# Minibinder substitutions against a 3-dehydroquinate synthase N-terminal domain protein

The surface covered by the binder centred on an exposed β-strand of the target, together with the helices and loops on either side. It offered backbone hydrogen-bonding groups, aromatic and aliphatic patches, and several charged side chains. The target was a 3-dehydroquinate synthase N-terminal domain-containing protein from Erysipelotrichales, and the sequence used may represent one domain of it. All structures and binding effects here came from computed models, not from measurements.

Target sequence: MQTEKQQVYHCRGIVKQLNAYIKADKLLILCESDVPAEIKKDITAQFPEAACYTVPGTAHIKTFDHLEAIVRFLYQSGCQKDSSLLIIGNQQLKELGGFIASAYCCGIAYLYVPLTGNAAQHAASHFCGVDLMGIPDVLQSCHEPRMVFLDEDIFESEHNAA

Starting minibinder, 94 residues: MKKKHYYVMIYIKNVTLDNIDNLFKEIDKLIDEKLEKKNIEKFGDDIFIGINYPIKNLSKDTPVIIEAILSEEYSDANLEVLDEVFEEIEEKYN

Modelled complex:
């Protein structure tokens, strides 16, 4: 049962203030390795009790092998029904992480920080999926992020220019 | 649609928050150096390396988990390079 409305925040510098918006008792961070180190440090410093799993920002991320690795991270970190998953990365990572969040503990909340303007265009989407048998998105779920943080300072960074 | 992959999980210690961002680069560089030295095909985007760590309690005695997954088929020589890399990383940080 979902009773809370999705919130989309569009504000420069908002990634430095995520702890003002994110009130989860248990936060797990799923982060692209290509995130600029300064941004990663700004975000992780706000959540000292969180655990972080850093993964590559490849377009080929949406596989069952990678799903299993991320689920292992959630399990080993003590993820529970009232936990939240903060995803910092491209659209493919968001779709994989969202799929996992839709199934874990019959659904946990996830929050999304896209790294590019292109990823931001679909950041609020409920679409999640995993590739299998070489077939894109053969498994799908509908699970929208609880919060989306659109920070134009990130989209104008060196990572975004690549 | 048969899929073959390489999987390894190692635990290391003596890693700091300052080192985490460079750990990916160190592993990638070591892989590329060994492949180039042996004139072996590079992995490109096919290799997944995940690094799992706690933020608050990351100290010299806190284990950091490194997972490596390669979902495409590669030669035995490629896979041997990965084994050598992760053995060297394990030795360096433990």
């Amino acid at each position: 049962m979902q009773t809370e409305k999705q919130q989309v925040y569009h504000c420069r510098g908002i990634v430095k203030q995520l702890n003002a918006y994110i009130k989860a008792d248990k936060l797990l961070i799923l982060c692209e390795s290509d995130v600029p180190a300064e941004i990663k440090k700004d975000i992780t410093a706000q959540f000292p009790e969180a655990a972080c799993y850093t993964v590559p920002g490849t377009a080929h991320i949406k596989t069952f092998d990678h799903l299993e690795a991320i689920v292992r991270f959630l399990y080993q970190s003590g993820c529970q029904k009232d936990s939240s998953l903060l995803i910092i990365g491209n659209q493919q990572l968001k779709e994989l992480g969202g799929f996992i969040a839709s199934a874990y503990c019959c659904g946990i909340a996830y929050l999304y920080v896209p790294l590019t303007g292109n990823a931001a265009q679909h950041a609020a989407s409920h679409f999640c999926g995993v590739d299998l048998m070489g077939i894109p998105d053969v498994l799908q779920s509908c699970h929208e992020p609880r919060m989306v943080f659109l920070d134009e300072d990130i989209f104008e960074s060196e990572h975004n220019a690549a | 649609m048969k899929k073959k992959h390489y999987y390894v999980m190692i635990y290391i210690k003596n890693v700091t928050l300052d080192n985490i961002d460079n750990l990916f680069k160190e592993i990638d560089k070591l892989i590329d150096e060994k492949l180039e030295k042996k004139n072996i095909e590079k992995f490109g985007d096919d290799i997944f390396i995940g690094i799992n760590y706690p933020i608050k309690n990351l100290s010299k005695d806190t284990p950091v988990i490194i997972e490596a997954i390669l979902s495409e088929e590669y030669s035995d020589a490629n896979l041997e390079v990965l084994d050598e890399v992760f053995e060297e990383i394990e030795e360096k940080y433990n």

Each mutant was made from the current lead and compared with it, beginning with the starting design. Substitutions always refer to the binder.

## 1. Ile55Pro

Binder Ile55, in the loop after the second strand, rested against target Thr44, Ala50 and Cys52 and shared a backbone hydrogen bond with Ala50. Proline here was predicted to weaken binding greatly, and the starting design remained the lead. The mutant could not be placed reliably on the target. Proline lacks an amide hydrogen and restricts the backbone, so it probably disrupted the pairing with Ala50.

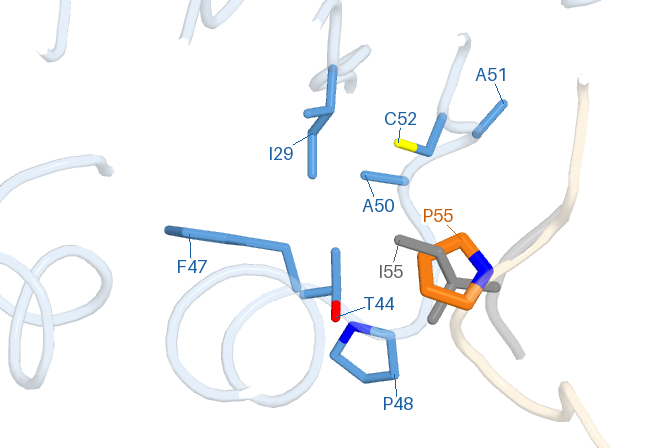
Ile55Pro is shown near target Thr44, Ala50 and Cys52, with the old side chain in gray, the new one in orange and target residues in blue. These views use one predicted model apiece and draw its polar contacts as dashes; the discussion ignores those that don't recur across predictions.

## 2. Tyr53Arg

On the second strand, binder Tyr53 lay against target Cys52, and their backbones were hydrogen-bonded. The arginine mutant was predicted to bind much more weakly and was dropped. Its position on the target was uncertain. Losing the ring may have cost packing, and the new positive charge may have been repelled by nearby target Lys40.

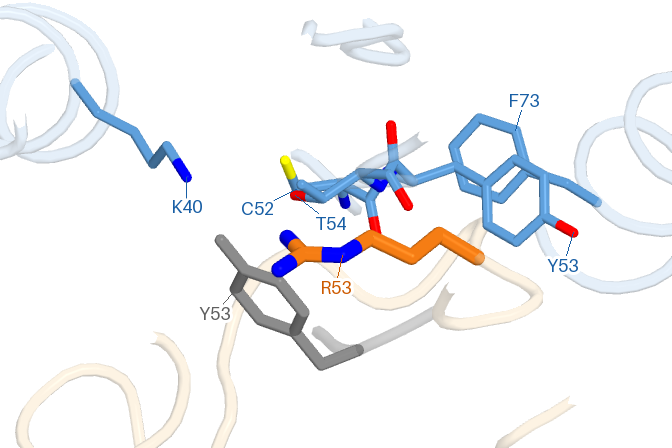
Tyr53Arg is overlaid on the lead's pose, beside target Lys40, Cys52 and Thr54.

## 3. Asn52Tyr

Binder Asn52, also on the second strand, touched the rings of target Tyr53 and Phe73. Substituting tyrosine brought a large predicted loss, leaving the lead unchanged. No dependable complex emerged, possibly because a bulky, rigid ring could not fit against those target aromatics.

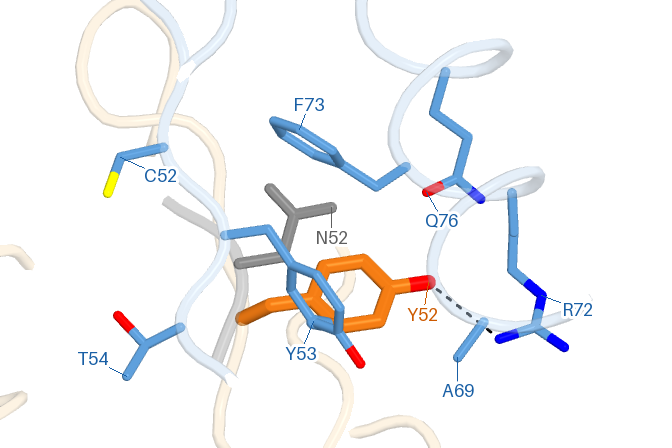
Asn52Tyr appears with target Tyr53, Arg72 and Phe73.

## 4. Tyr53Trp

This substitution put a larger aromatic in place of binder Tyr53, the partner of target Cys52. Predicted binding was far weaker, so tyrosine stayed. The modelling did not settle on a bound arrangement. Taken with the arginine result, this suggested that the site depended on tyrosine's particular size and shape, and that aromatic character alone was insufficient.

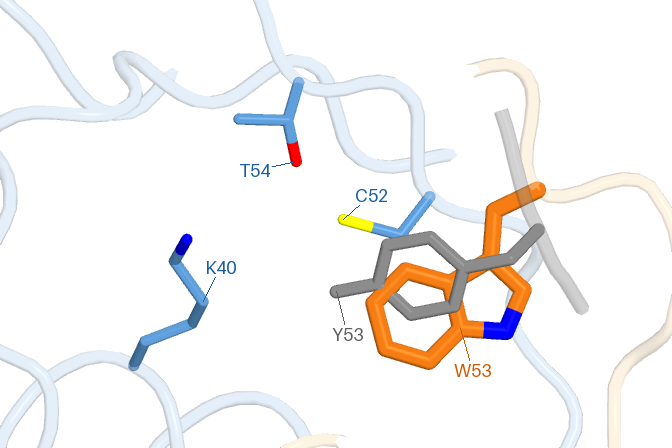
Tyr53Trp is drawn beside target Lys40, Cys52 and Thr54.

## 5. Ile51Leu

Binder Ile51 joined the second strand to target Thr54 through a main-chain hydrogen bond. Its isomer leucine was predicted to be highly damaging and was not kept. There was no trustworthy complex to inspect. Leucine can make the same backbone bond, so the cause may have been the loss of β-branching, which favors an extended strand.

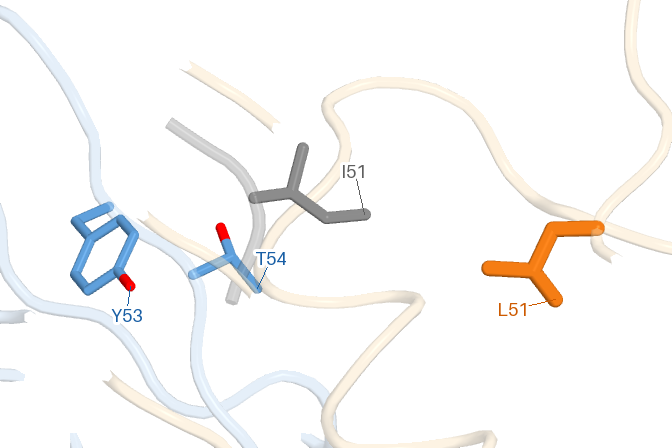
Ile51Leu is superimposed on the lead's pose near target Tyr53 and Thr54.

## 6. Ile65Asn

From the third strand, binder Ile65 only grazed target Gln76. With asparagine there, the design was predicted to bind far more weakly and was set aside. Its binding geometry was unresolved. So faint an original contact hardly explained the loss, and the polar side chain may instead have disturbed the binder's own hydrophobic packing.

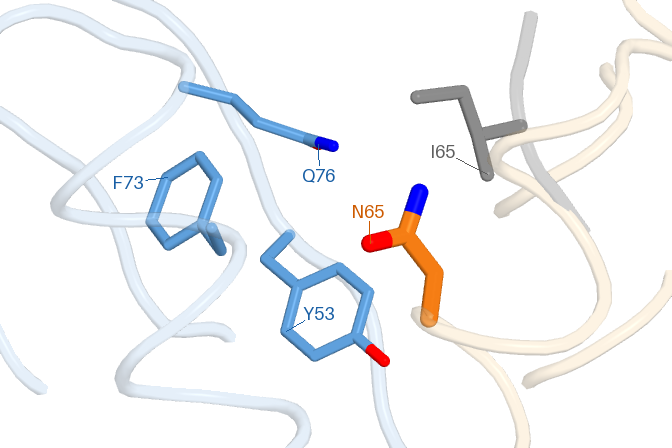
Ile65Asn is laid over the lead's pose, with target Tyr53, Phe73 and Gln76.

## 7. Gly50Gln

Binder Gly50, in the second strand, lightly touched target Tyr53, Thr54 and Val55. Glutamine was predicted to weaken binding sharply, and glycine was retained. The mutant had no well-defined placement. There was probably too little room for a long side chain where the two proteins met.

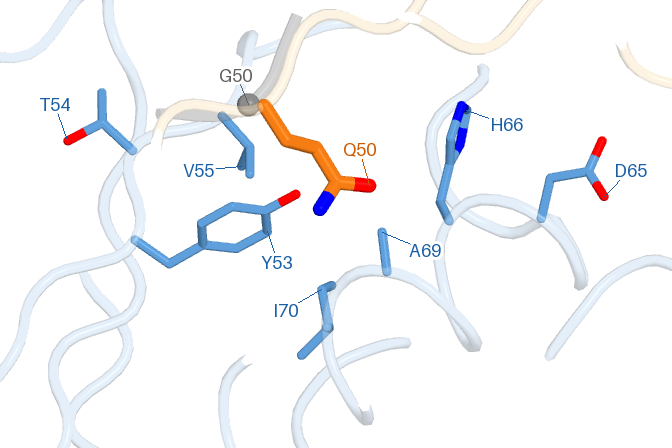
Gly50Gln is overlaid on the lead's pose among target Tyr53, Val55, His66 and Ala69.

## 8. Ile47Leu

Binder Ile47 lay in the loop before the second strand and made no persistent contact with the target. Leucine produced a large predicted loss and was discarded. The complex could not be modelled with confidence, and the interface contacts did not explain why.

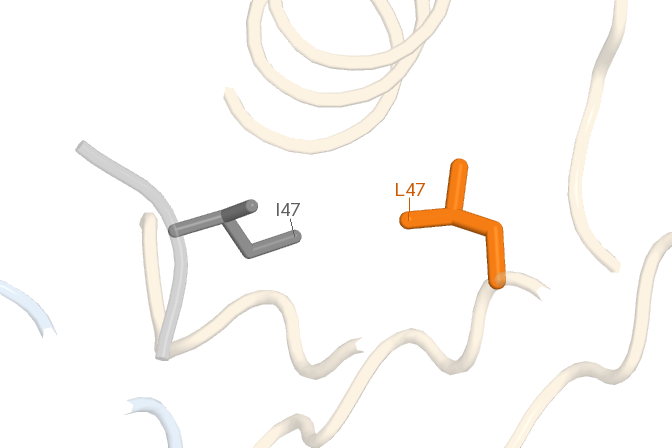
Ile47Leu is superimposed on the lead's pose, with no target residue close enough to draw.

## 9. Asn52Met

Methionine replaced binder Asn52, the small polar residue facing target Tyr53 and Phe73. This mutant was predicted to bind much more tightly and became the current lead. Met52 touched the same rings, while binder His5 gained a hydrogen bond to target Asp65. A flexible, nonpolar side chain probably suited the aromatic patch better than an amide, and could adapt to a space that tyrosine could not.

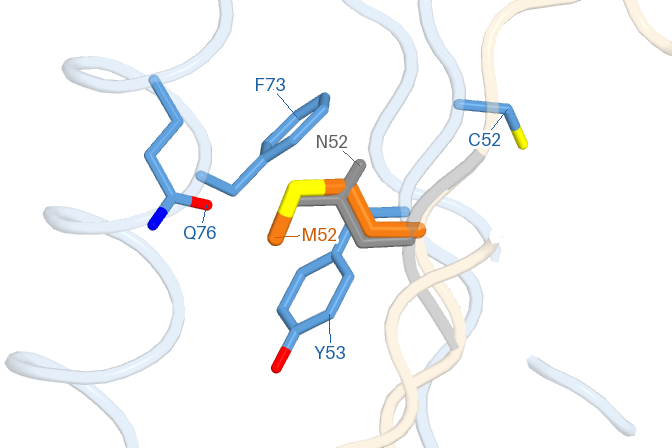
Asn52Met is shown with target Tyr53, Phe73 and Gln76.

## 10. Phe48Asp

Binder Phe48, on the second strand, nestled among target Tyr53, Val55, Pro56, Ile61, His66 and Ala69. Aspartate was predicted to be severely damaging, so the Asn52Met design stayed in the lead. No credible bound arrangement was found. A short carboxylate would be expected to leave this largely nonpolar pocket unfilled and to be costly to remove from water.

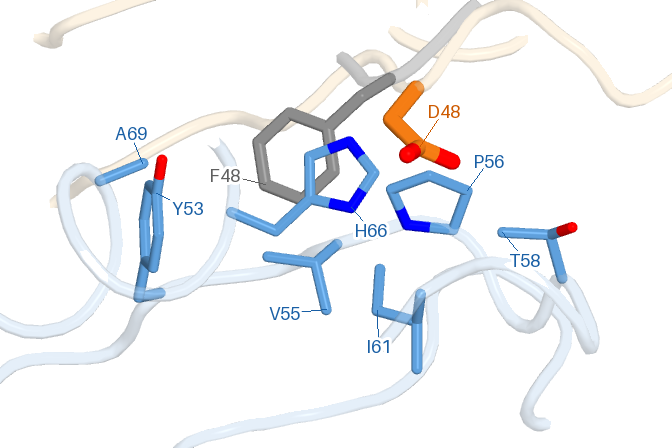
Phe48Asp is laid over the lead's pose among target Tyr53, Val55, Pro56, Ile61 and His66.

## 11. Met9Glu

Binder Met9, on the first strand, had no consistent partner on the target. Glutamate was predicted to strengthen binding, making Met9Glu/Asn52Met the current lead. Glu9 just reached target Arg72 and Gln76. Elsewhere, binder His5 lost its hydrogen bond to target Asp65, and binder Phe24 lost contact with target Thr54. Attraction to the positive Arg72 was a plausible source of the gain, although Glu9 showed no salt bridge.

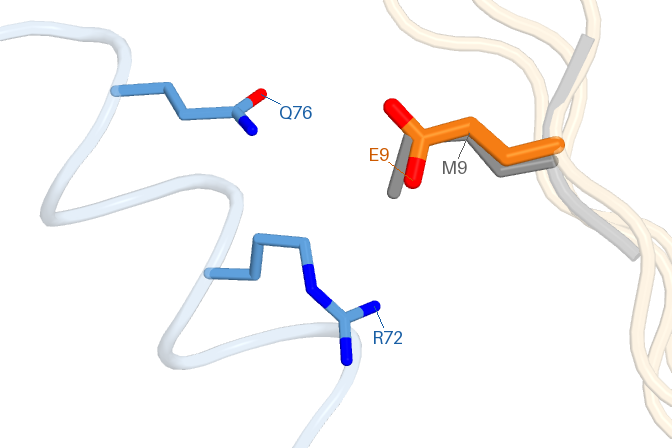
Met9Glu appears beside target Arg72 and Gln76.

## 12. Glu9Asp

Aspartate kept the charge of binder Glu9 but shortened the side chain that had brushed target Arg72 and Gln76. Predicted binding was much weaker, and glutamate was retained. Asp9 made no lasting target contact. Binder Glu67 also lost its packing against target Arg72, and binder Ser71 its hydrogen bond to target Asp65, although binder His5 regained its bond to Asp65. Negative charge apparently helped only with enough reach, and aspartate's poor fit to β-strands may have added to the loss.

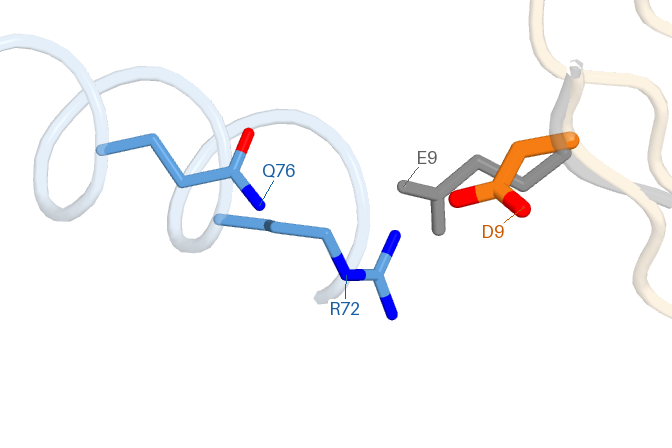
Glu9Asp is drawn with target Arg72 and Gln76.

## 13. Ile55Trp

In the current lead, binder Ile55 sat among target Thr44, Pro48, Ala50 and Cys52, with its backbone still bonded to Ala50. Tryptophan gave a large predicted loss and was not carried forward. The mutant's placement was unreliable. The indole was probably too large for this hollow and may have forced the backbones apart.

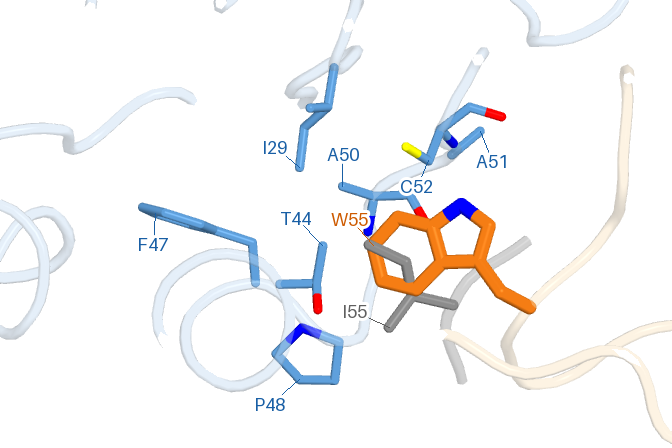
Ile55Trp is overlaid on the lead's pose near target Thr44, Pro48, Ala50 and Cys52.

## 14. Ile49Ala

Binder Ile49, in the second strand, made only glancing contact with target Thr54, Val55 and Pro56. The alanine mutant was predicted to bind far more weakly, and the lead stood. Ala49 skimmed those residues as well as target Tyr53, His66 and Ala69. Binder His5 gained contact with target Glu68, and binder Phe24 with target Val55, but binder Phe48 lost its packing against target Tyr53, Val55 and Ile61. Isoleucine may therefore have braced the strand so that its neighbour stayed seated.

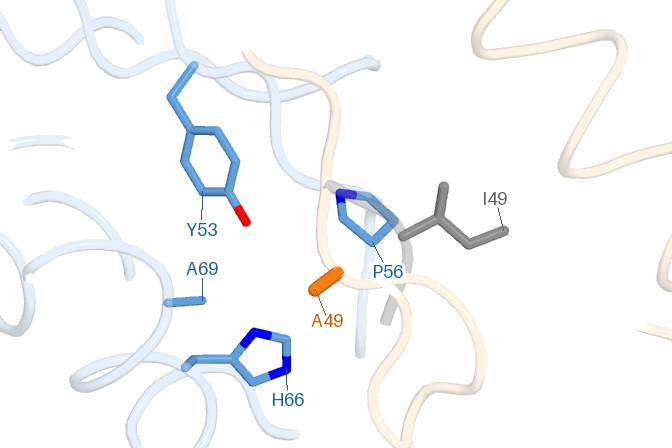
Ile49Ala is shown with target Tyr53, Pro56, His66 and Ala69.

## 15. Phe24His

On the first helix, binder Phe24 leaned against target Ser33 and Pro56. Histidine was predicted to be advantageous, and Met9Glu/Phe24His/Asn52Met became the current lead. His24 kept the same partners, so the contacts did not account for the gain. A smaller, more polar ring may have been better suited to lying beside the serine hydroxyl.

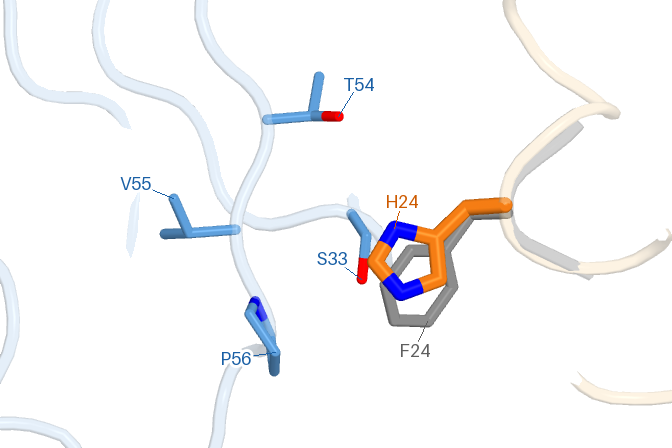
Phe24His appears near target Ser33, Thr54, Val55 and Pro56.

## 16. Ile49His

Histidine replaced binder Ile49, which still had only marginal contact with target Thr54, Val55 and Pro56. The substitution was predicted to weaken binding greatly and was dropped. His49 kept those light contacts, while binder His24 gained hydrogen bonds to the backbone and side chain of target Thr54 and packed against Val55. However, binder Tyr53 lost its packing against target Lys40, and binder Ser71 its bond to target Asp65. As with alanine, removing a β-branched, nonpolar residue may have shifted the wider interface.

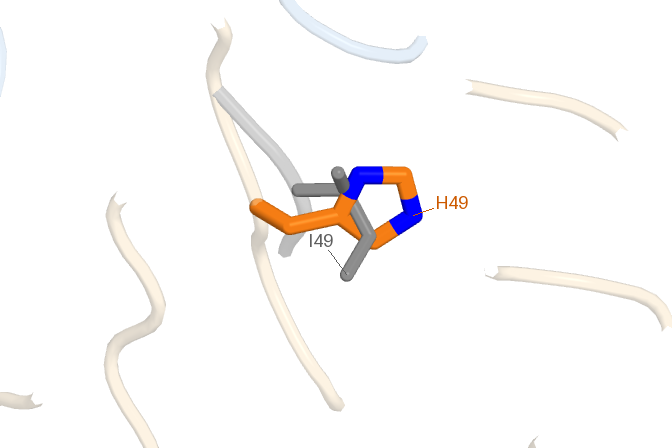
Ile49His is shown with no target residue near enough to be drawn.

## 17. Glu67Arg

Binder Glu67, on the third strand, hydrogen-bonded to target Tyr53 and lay along target Arg72, forming a salt bridge with it. Predicted binding was far weaker with arginine, so the lead was unchanged. No reliable complex was obtained. Reversing the charge probably turned attraction to Arg72 into repulsion and removed the acceptor for the tyrosine hydroxyl.

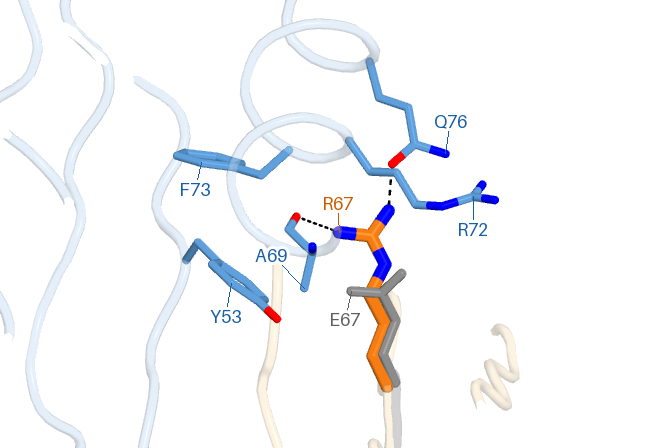
Glu67Arg is drawn beside target Tyr53, Arg72 and Phe73.

## The final design and what the target favored

The best design overall was Met9Glu/Phe24His/Asn52Met. It was predicted to bind much more tightly than the starting design, and its interface was modelled with confidence.

Final sequence: MKKKHYYVEIYIKNVTLDNIDNLHKEIDKLIDEKLEKKNIEKFGDDIFIGIMYPIKNLSKDTPVIIEAILSEEYSDANLEVLDEVFEEIEEKYN

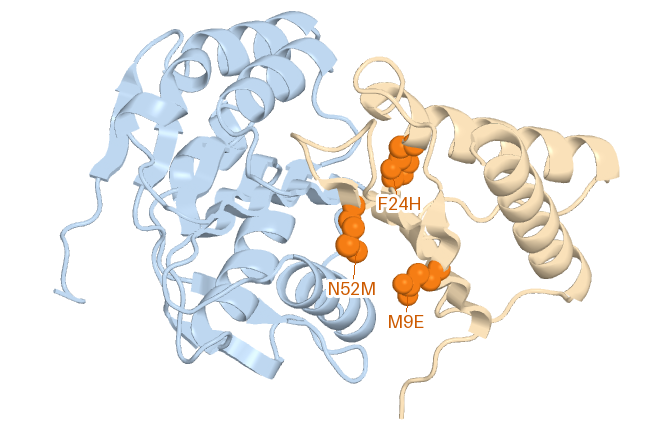
The whole final complex is shown with the target in pale blue, the binder in pale orange and the Met9Glu/Phe24His/Asn52Met side chains as orange spheres.

The predictions favored a binder that paired its backbone with the target's exposed strand and the preceding loop. Binder Ile51, Tyr53, Ile55 and Lys56 bonded in this way to target Thr54, Cys52, Ala50 and Pro48, respectively. Along this stretch, the preferred binder side chains were phenylalanine at 48 for the nonpolar pocket, flexible methionine at 52 for the aromatic patch, tyrosine at 53 and a compact aliphatic residue at 55. Glycine at 50 and isoleucine at 47, 49, 51 and 65 were also favored over the alternatives tried, despite little side-chain contact with the target.

Around this centre, the predictions favored polar and complementary charged residues: binder glutamates at 9 and 67 near target Arg72, and histidine at 24 beside target Ser33 and Pro56. Binder Lys4, Asp21 and Lys56 formed salt bridges with target Glu68, Lys40 and Glu49, and binder Tyr7 and Ser71 hydrogen-bonded to target Arg72 and Asp65, although none of these binder positions was varied.

The predictions argued against proline at binder position 55, bulky replacements at 50, 52, 53 or 55, a carboxylate at 48, a shortened acid at 9, and arginine at 53 or 67 near the target's basic residues. Even exchanging isoleucine for leucine in or beside the pairing strand carried a large predicted cost.